# Reading an antibody interface with a PASTA domain-containing protein

The starting design was an antibody Fv modelled against a PASTA domain-containing protein from Nocardioides. No binder described here was made or assayed, and all structures and outcomes are computational predictions.

Target sequence: MSKGPELVEVPGVRAQGVDAARAQLESLGFVVQVENISDYLGLGYVFRTDPGAGELVPKGSTITLFLV

Starting design: VH: QVQLQESGPELVKPGASVKISCKASGYTSTYQFISWVKQSNGKSLEWIGIILADDSSTNYNQKFKGKATLTVDQASSTAYMQLNSLTSEDSAVYYCVRLDVGPGAKEYWGQGTTLTVSS VL: DIVLTQSPSSIYASLGERVTLTCKASQDIKNSVNWFQQKPGKSPKTLIYRASRLADGVPSRFSGGGSGQDYSLTISSLEFEDIGIYYCLQVLNFPQTFGGGTRLEIK

Structure prediction before any mutation:
Amino acid sequence: MSKGPELVEVPGVRAQGVDAARAQLESLGFVVQVENISDYLGLGYVFRTDPGAGELVPKGSTITLFLV
Amino acid sequence: QVQLQESGPELVKPGASVKISCKASGYTSTYQFISWVKQSNGKSLEWIGIILADDSSTNYNQKFKGKATLTVDQASSTAYMQLNSLTSEDSAVYYCVRLDVGPGAKEYWGQGTTLTVSS
Amino acid sequence: DIVLTQSPSSIYASLGERVTLTCKASQDIKNSVNWFQQKPGKSPKTLIYRASRLADGVPSRFSGGGSGQDYSLTISSLEFEDIGIYYCLQVLNFPQTFGGGTRLEIK
């Protein structure tokens, strides 16, 4: 019996396209949400995640991708 | 208003390397992406890759991995692209394209750097 | 890689004419297409983001449309300054890929 949830490190996906970033995060068991900046241009680059790269979070946590 | 100035034209021999610069002035945003585009024969356009200025995260077109290396010097607001092992197929005009993320975000194209590889 | 096919490869049109350029993708690109203009001897300039969003400072005679695999750029009334090459670019999948361009000339 493990103590507490399994923690997974959030990978760095900045500068990647949204589909590649989603696939990588989902392969680690994360749930992915996508949000655009207020002046979203549709260029498809990930410029930020929340939680950020390197953070340890429970498996199945939601990672938000912010696109530009 | 952001202005981009690329380094001047280069005439080089096969097998050499070259480093093209792209200097920005007039910053208005917190996040900056710098992408690079190759234009061959005055028409054919290819995306080379992109770099984020704040942490140097990159995404390369697989075709250009090993050929191109992207770097940024934040202190001088200058992005660089190094092209290695040059051949005549690398002769082209190379553009830098900057995106400043935030209110009023838009793309800015440099004037282009002509590279001629000739023996 | 996603292939973009632009047609026609050249357009010869009169001043004041309505001009439509097309860009066909090899797969659904979900409106993730931008349009660029390159005037002779100049660097490209972005006209349209996300199929239909006009970039700041671009004249309202330019518009974009389409969906799925089929996209278009329309100039409602051609002006002399519109001479150049027009490119579409898909940004759905990486590497980003450009169409081959449509050359616009005034007869």
């Amino acid at each position: 019996m493990s103590k507490g949830p399994e923690l997974v490190e959030v990978p760095g996906v900045r500068a990647q396209g949204v589909d590649a970033a989603r696939a990588q995060l989902e392969s680690l068991g994360f749930v992915v949400q996508v949000e655009n900046i207020s002046d979203y241009l549709g260029l498809g680059y990930v410029f930020r995640t929340d939680p950020g790269a390197g953070e340890l979070v429970p498996k199945g946590s939601t990672i938000t991708l912010f696109l530009v | 208003q952001v202005q981009l100035q690329e380094s001047g034209p280069e005439l080089v021999k096969p097998g050499a390397s070259v480093k093209i610069s792209c200097k920005a002035s007039g910053y208005t945003s917190t996040y900056q992406f710098i992408s690079w585009v190759k234009q061959s024969n005055g028409k054919s356009l290819e995306w080379i890759g992109i770099i984020l200025a704040d942490d140097s995260s990159t995404n390369y077109n697989q075709k250009f991995k090993g050929k191109a290396t992207l770097t940024v010097d934040q202190a001088s607001s200058t992005a660089y692209m190094q092209l290695n092992s040059l051949t005549s197929e690398d002769s082209a005009v190379y553009y830098c394209v900057r995106l400043d993320v935030g209110p009023g975000a838009k793309e800015y194209w440099g004037q282009g750097t002509t590279l001629t590889v000739s023996s | 890689d996603i292939v973009l096919t632009q047609s026609p490869s050249s357009i010869y049109a009169s001043l004041g004419e309505r001009v439509t350029l097309t860009c066909k993708a090899s797969q659904d690109i979900k409106n993730s297409v931008n349009w660029f203009q390159q005037k002779p001897g100049k660097s490209p300039k972005t006209l349209i983001y996300r199929a239909s969003r006009l970039a700041d400072g671009v004249p309202s005679r330019f518009s974009g449309g389409g969906s799925g695999q089929d996209y278009s750029l329309t100039i409602s009334s051609l002006e002399f300054e519109d001479i150049g090459i027009y490119y579409c670019l898909q940004v759905l999948n990486f590497p980003q890929t450009f169409g081959g361009g449509t050359r616009l000339e005034i007869k």

Residues are numbered sequentially along each chain, with H: marking the heavy chain, L: the light chain and no prefix the target.

The heavy chain covered a hydrophobic strand surface formed by Tyr45, Phe47 and Val68, while H:Asp54 and H:Asp55 in CDR-H2 made salt bridges with Arg14. CDR-H3 and the light chain shared the target loop running from Asp39 to Leu43. Each variant was built on and compared with the incumbent, the best design up to that point.

## CDR-L1 and the heavy-chain loops

L:S32L scored level with the starting design and was not kept. In CDR-L1, the serine had no stable contact, and leucine only grazed Tyr40 and Gly42, probably burying too little surface to matter.

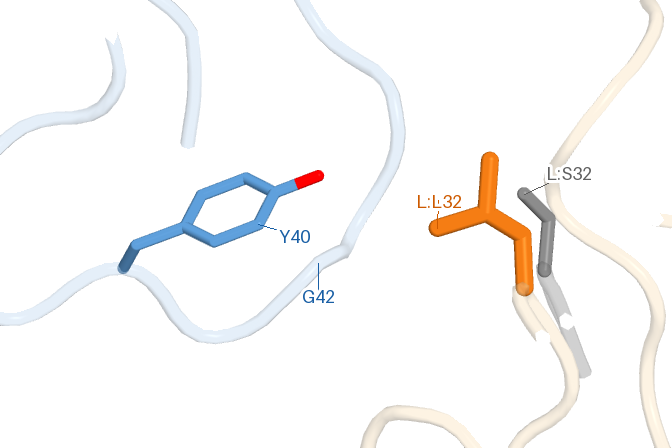
L:S32L near Tyr40 and Gly42, with the old side chain gray, the new one orange and target residues blue. Here and below, any dashes link polar atoms that lie close in one sampled model; only those that persist from model to model count as bonds in the text.

The variant combining H:F33D, H:L52Y, H:D55Y and H:G102N was far inferior by the score and was discarded. It could not be placed reliably on the target. Previously, H:Phe33 had covered Tyr45, Phe47 and Val68, H:Leu52 had rested against Arg14 and Ala15, and H:Gly102 had skimmed Ile37 and Asp39. Putting a charge on the hydrophobic surface and removing the H:Asp55 salt bridge are plausible causes, though neither was isolated.

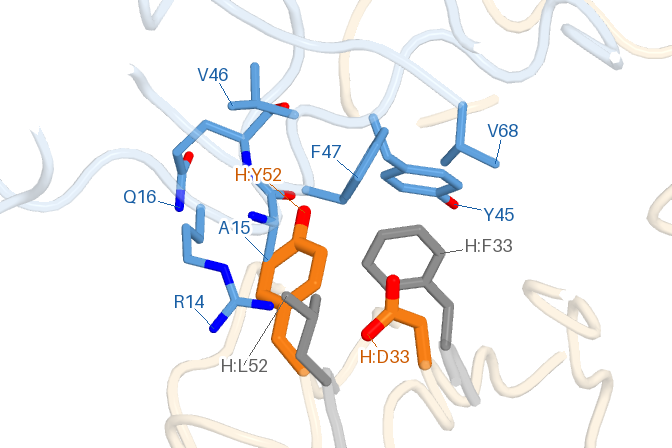
H:F33D and H:L52Y, laid onto the earlier design's pose, with Arg14, Ala15, Tyr45, Phe47 and Val68.

L:N34W was predicted to be harmless, but offered no advantage and was left behind. Where the CDR-L1 asparagine had brushed the target loop, tryptophan packed against Leu41 and Leu43 and hydrogen-bonded to the Leu41 backbone. However, H:Glu107 lost Leu43 and L:Arg53 lost its bond to the Tyr40 backbone, so gains and losses may have cancelled.

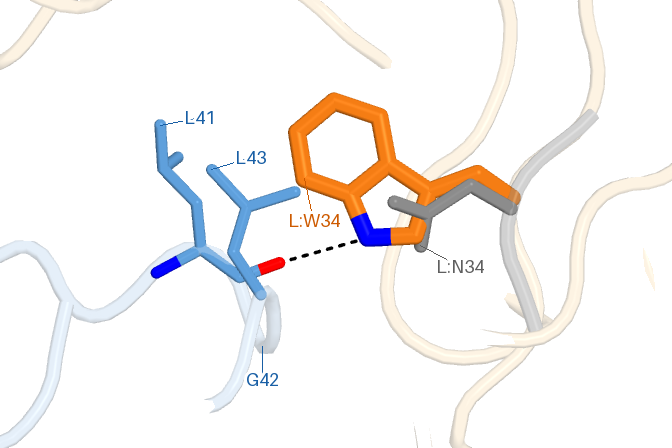
L:N34W beside Leu41, Gly42 and Leu43.

## The hydrophobic surface and CDR-L3

Together, H:F33W, H:L99I, L:Y49F and L:R50M underperformed in silico and were dropped. H:Trp33 kept the phenylalanine's partners, and H:Ile99 traded Val68 for Tyr45. L:Phe49 lost Leu43, L:Met50 lost Leu41, and the hydrogen bond from L:Gln96 to Tyr45 disappeared. Despite a new bond from L:Asn34 to the Gly42 backbone, thinner coverage of the target's leucines may have contributed.

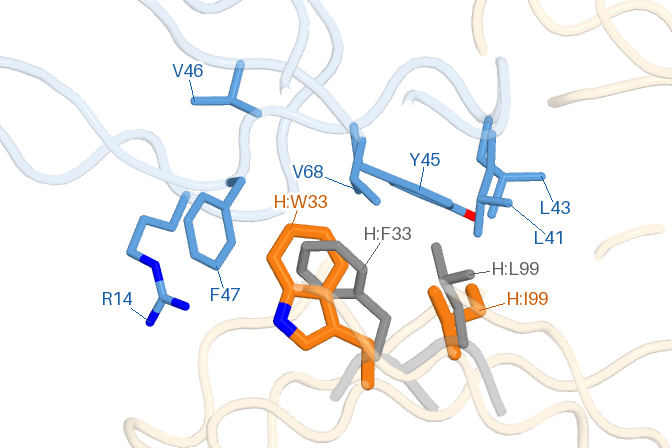
H:F33W and H:L99I with Leu41, Leu43, Tyr45, Phe47 and Val68.

A variant carrying H:Y31N, H:K106R, H:E107D and L:F94Y ranked worse, leaving the starting design in place. H:Asn31 still met Phe47, though with a smaller, more polar side chain, and H:Arg106 stayed as marginal as the lysine. The shorter H:Asp107 no longer reached Leu43. L:Tyr94 exchanged Gly44 for Gln16, and H:Thr58 lost its backbone bond to Gln16. No single substitution could be blamed.

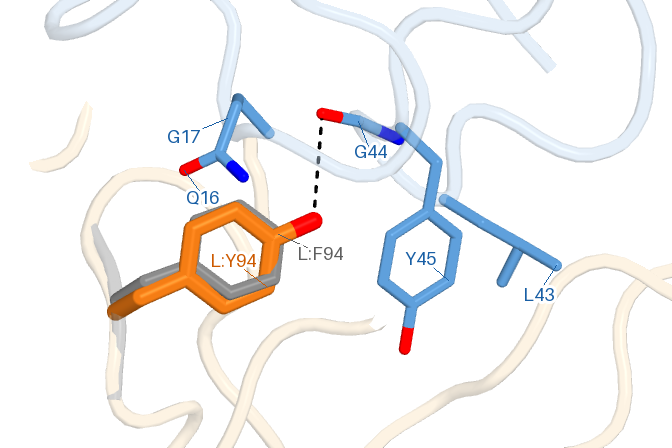
L:F94Y with Gln16, Gly17, Gly44 and Tyr45.

L:F94K outperformed the starting design in silico and became the incumbent. In CDR-L3, phenylalanine had lain against Gly17, Gly44 and Tyr45. Lysine retained Gly17 and Tyr45 and added a hydrogen bond to the Leu43 backbone. Its long aliphatic stem can pack while its amino tip reaches a carbonyl, which may have outweighed losing the H:Trp47 bond to Tyr45 and the H:Glu107 contact with Leu43.

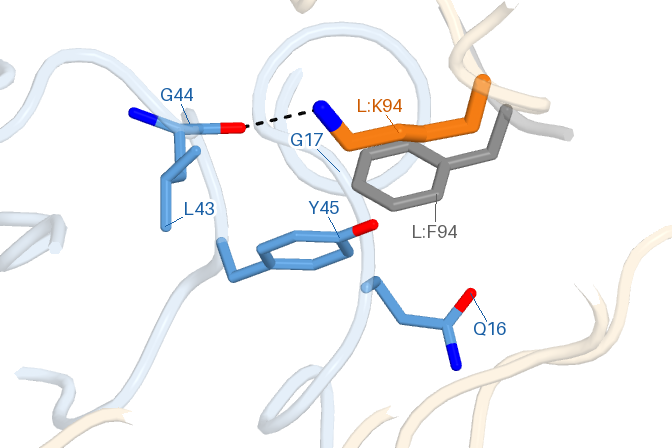
L:F94K with Gly17, Leu43, Gly44 and Tyr45.

## CDR-H3 and CDR-H2

The set H:V101I, H:G104K, H:A105N and L:S32L scored above the incumbent, and all were carried forward. H:Ile101 covered Phe47 and Val68 as valine had. H:Lys104 gave up the glycine's backbone bond to Asp39, but H:Asn105 formed hydrogen bonds with Asp39 while retaining the alanine's contact with Leu41. L:Leu32 now rested on Gly42, and L:Arg50 gained a bond to the Tyr40 backbone. These polar links may have helped anchor the loop, although the credit belongs to the whole set.

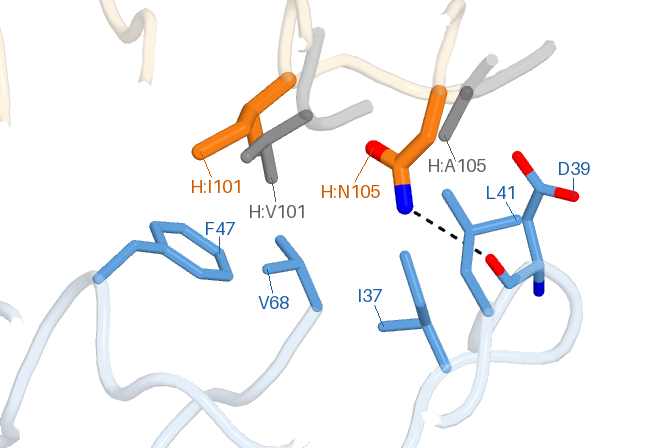
H:A105N and H:V101I with Ile37, Asp39, Leu41, Phe47 and Val68.

H:L99K was predicted to be very harmful and was rejected. The CDR-H3 leucine had contacted Leu41 and Val68, whereas the lysine variant had no dependable binding pose. A charged group among these hydrophobic residues would probably shed water without finding a polar partner.

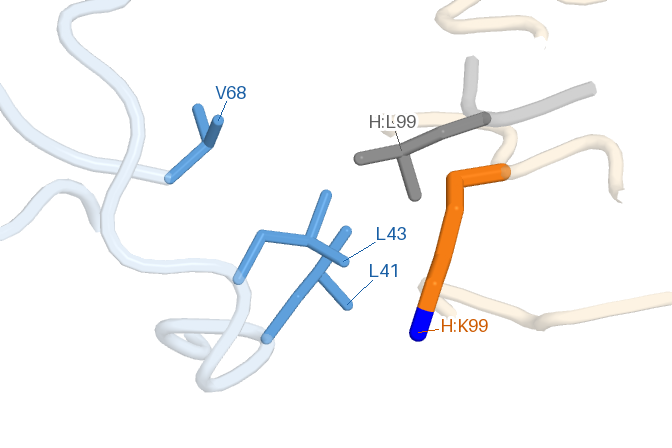
H:L99K with Leu41, Leu43 and Val68.

H:I50V was superior by the score and became the new incumbent. The smaller CDR-H2 side chain still packed against Tyr45, and H:Trp47 recovered its hydrogen bond to that residue. H:Leu52 and H:Asn59 gained contact with Ala15 as H:Phe33 lost it, while H:Leu99 lost Leu41 and L:Leu32 lost Gly42. Removing a methyl group may have let the neighbours settle more comfortably around Tyr45.

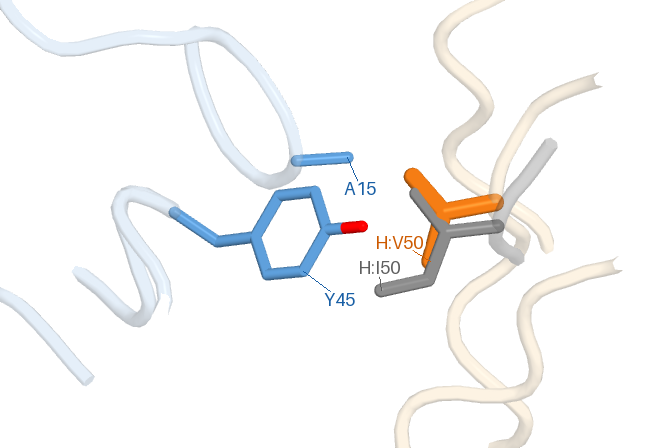
H:I50V beside Ala15 and Tyr45.

## The rim at CDR-L2 and CDR-H2

L:R53I ranked alongside the incumbent and was not adopted. The CDR-L2 arginine had a salt bridge with Asp39 and a hydrogen bond to the Tyr40 backbone, while isoleucine made no lasting contact. Such interactions can be worth little when water competes for them.

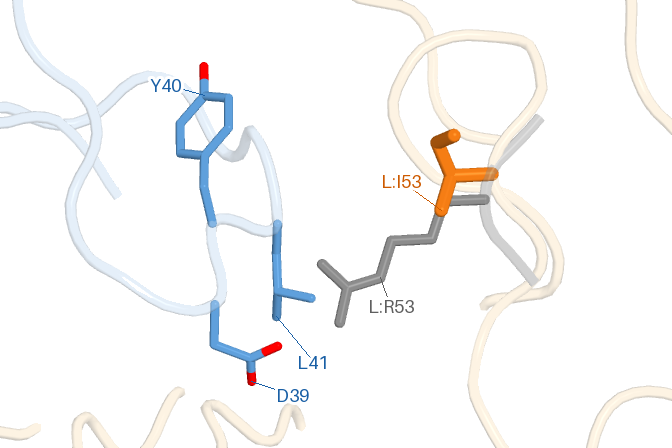
L:R53I near Asp39, Tyr40 and Leu41.

H:T58R left the score essentially unchanged, so threonine stayed. It had only grazed Ala15, whereas the arginine bonded to Gln16 through its own backbone. That bond did not use the new side chain, which perhaps explains the indifference.

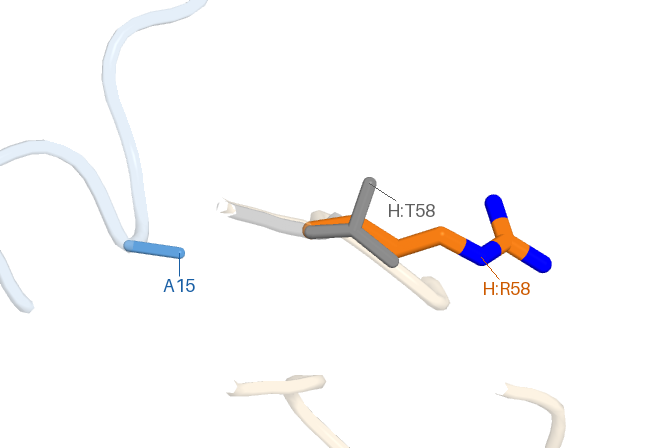
H:T58R near Ala15.

L:R53E also scored on a par with the incumbent and was set aside. Glutamate lost the arginine's links to Asp39 and Tyr40, while L:Arg50 gained a bond to the Leu41 backbone. With both a hydrophobic and an acidic replacement tolerated, this position appeared to contribute little.

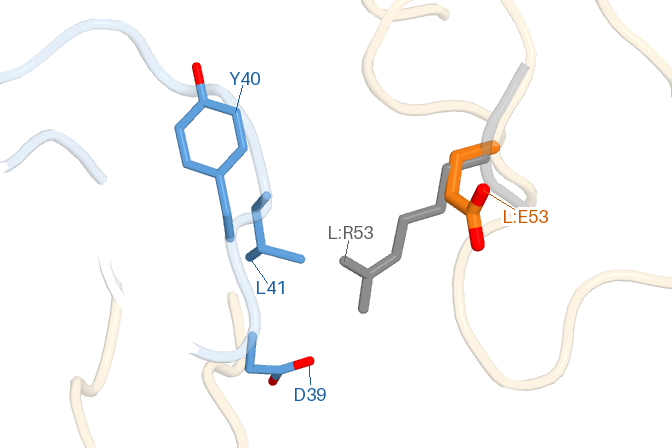
L:R53E near Asp39, Tyr40 and Leu41.

## Around the loop from Ser38 to Gly44

L:R50E scored below the incumbent and was discarded. This CDR-L2 arginine had stretched along Tyr40, Leu41 and Gly42 and bonded to the Tyr40 backbone, but glutamate only brushed Tyr40. L:Asn34 and L:Arg53 found new backbone bonds, while the salt bridge to Asp39 disappeared. A shorter, acidic side chain probably could neither cover the loop nor donate to its carbonyls.

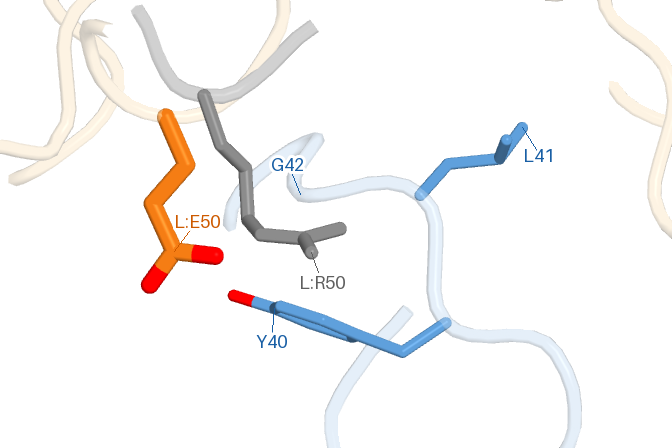
L:R50E with Tyr40, Leu41 and Gly42.

L:V91I was predicted to be harmful, so valine remained in CDR-L3. Isoleucine kept the contact with Leu43 and added Gly42, but L:Lys94 lost the contact it had by then made with Gly44. The extra methyl group may have crowded a snug site.

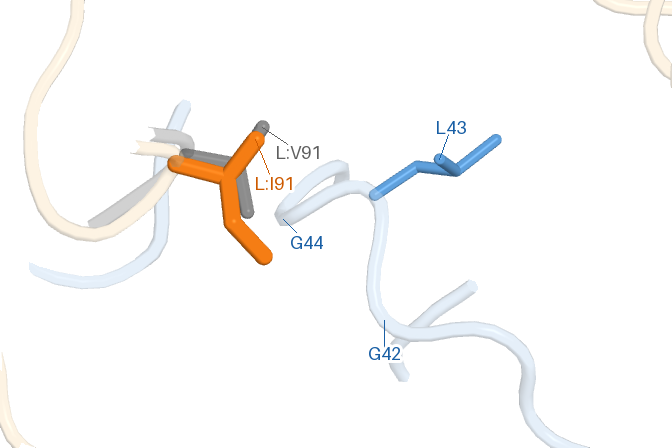
L:V91I with Gly42, Leu43 and Gly44.

## Tyr45 and the CDR-H3 contacts

Combining H:F33I, H:V50P, H:I101E and L:Q96E gave a variant that ranked far worse and was not retained. H:Ile33 lost Phe47, and H:Glu101 lost Ile37 while bringing a charge against Phe47 and Val68. H:Pro50 and L:Glu96 still engaged Tyr45, but H:Trp47 left it for Leu43, and H:Asn105 lost its bond to Ser38. Disruption of the hydrophobic surface is a likely explanation, though the individual effects were not separated.

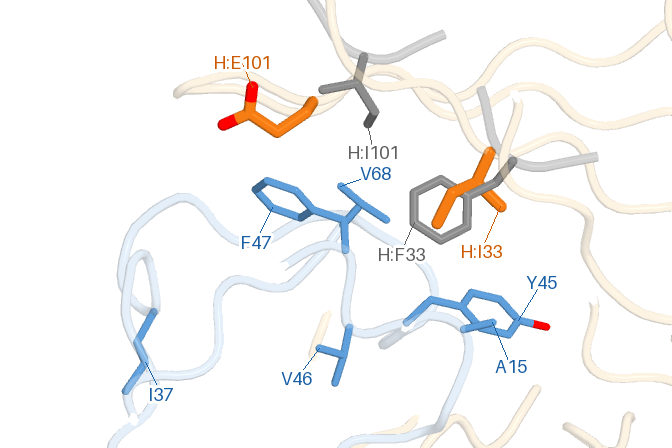
H:F33I and H:I101E with Ile37, Tyr45, Phe47 and Val68.

H:N105P underperformed by a wide margin in silico and was rejected. Asparagine had hydrogen-bonded to the Ser38 and Asp39 backbones and, through its own backbone, to Asp39. Proline kept only the packing against Leu41, and the L:Arg53 salt bridge was lost too. With neither a backbone NH nor a side-chain amide, proline cannot donate hydrogen bonds, and its rigidity may also have distorted CDR-H3.

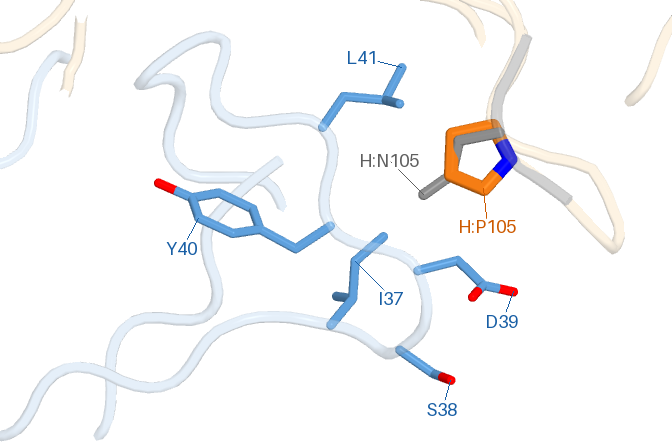
H:N105P with Ser38, Asp39 and Leu41.

## What this target wants from a binder

The best design carried H:I50V, H:V101I, H:G104K, H:A105N, L:S32L and L:F94K. It ranked far better than the start, with a confidently predicted interface.

Best design: VH: QVQLQESGPELVKPGASVKISCKASGYTSTYQFISWVKQSNGKSLEWIGVILADDSSTNYNQKFKGKATLTVDQASSTAYMQLNSLTSEDSAVYYCVRLDIGPKNKEYWGQGTTLTVSS VL: DIVLTQSPSSIYASLGERVTLTCKASQDIKNLVNWFQQKPGKSPKTLIYRASRLADGVPSRFSGGGSGQDYSLTISSLEFEDIGIYYCLQVLNKPQTFGGGTRLEIK

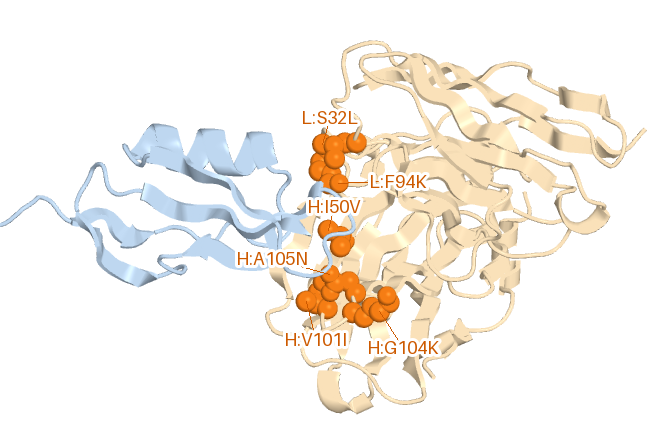
The whole final complex, with the target pale blue, the binder pale orange and side chains that differ from the start as orange spheres.

The predictions favor hydrophobic coverage of Tyr45, Phe47, Val68 and Leu43, supplied by H:Phe33, H:Leu99 and H:Ile101. Compact side chains suited the neighbouring sites, where valine ranked above isoleucine at both H:50 and L:91. H:Trp47 and L:Gln96 provided hydrogen bonds to Tyr45, and H:Asp54 and H:Asp55 paired with Arg14, although none of these was varied alone.

Along the loop from Ser38 to Gly44, the models favor side chains that both pack and donate hydrogen bonds to the target backbone, namely H:Asn105, L:Arg50 and L:Lys94. L:53 and H:58 appeared tolerant of change. The predictions argue against charge on the hydrophobic surface, most clearly at H:99, and against glutamate at L:50, proline at H:105 and added bulk at L:91.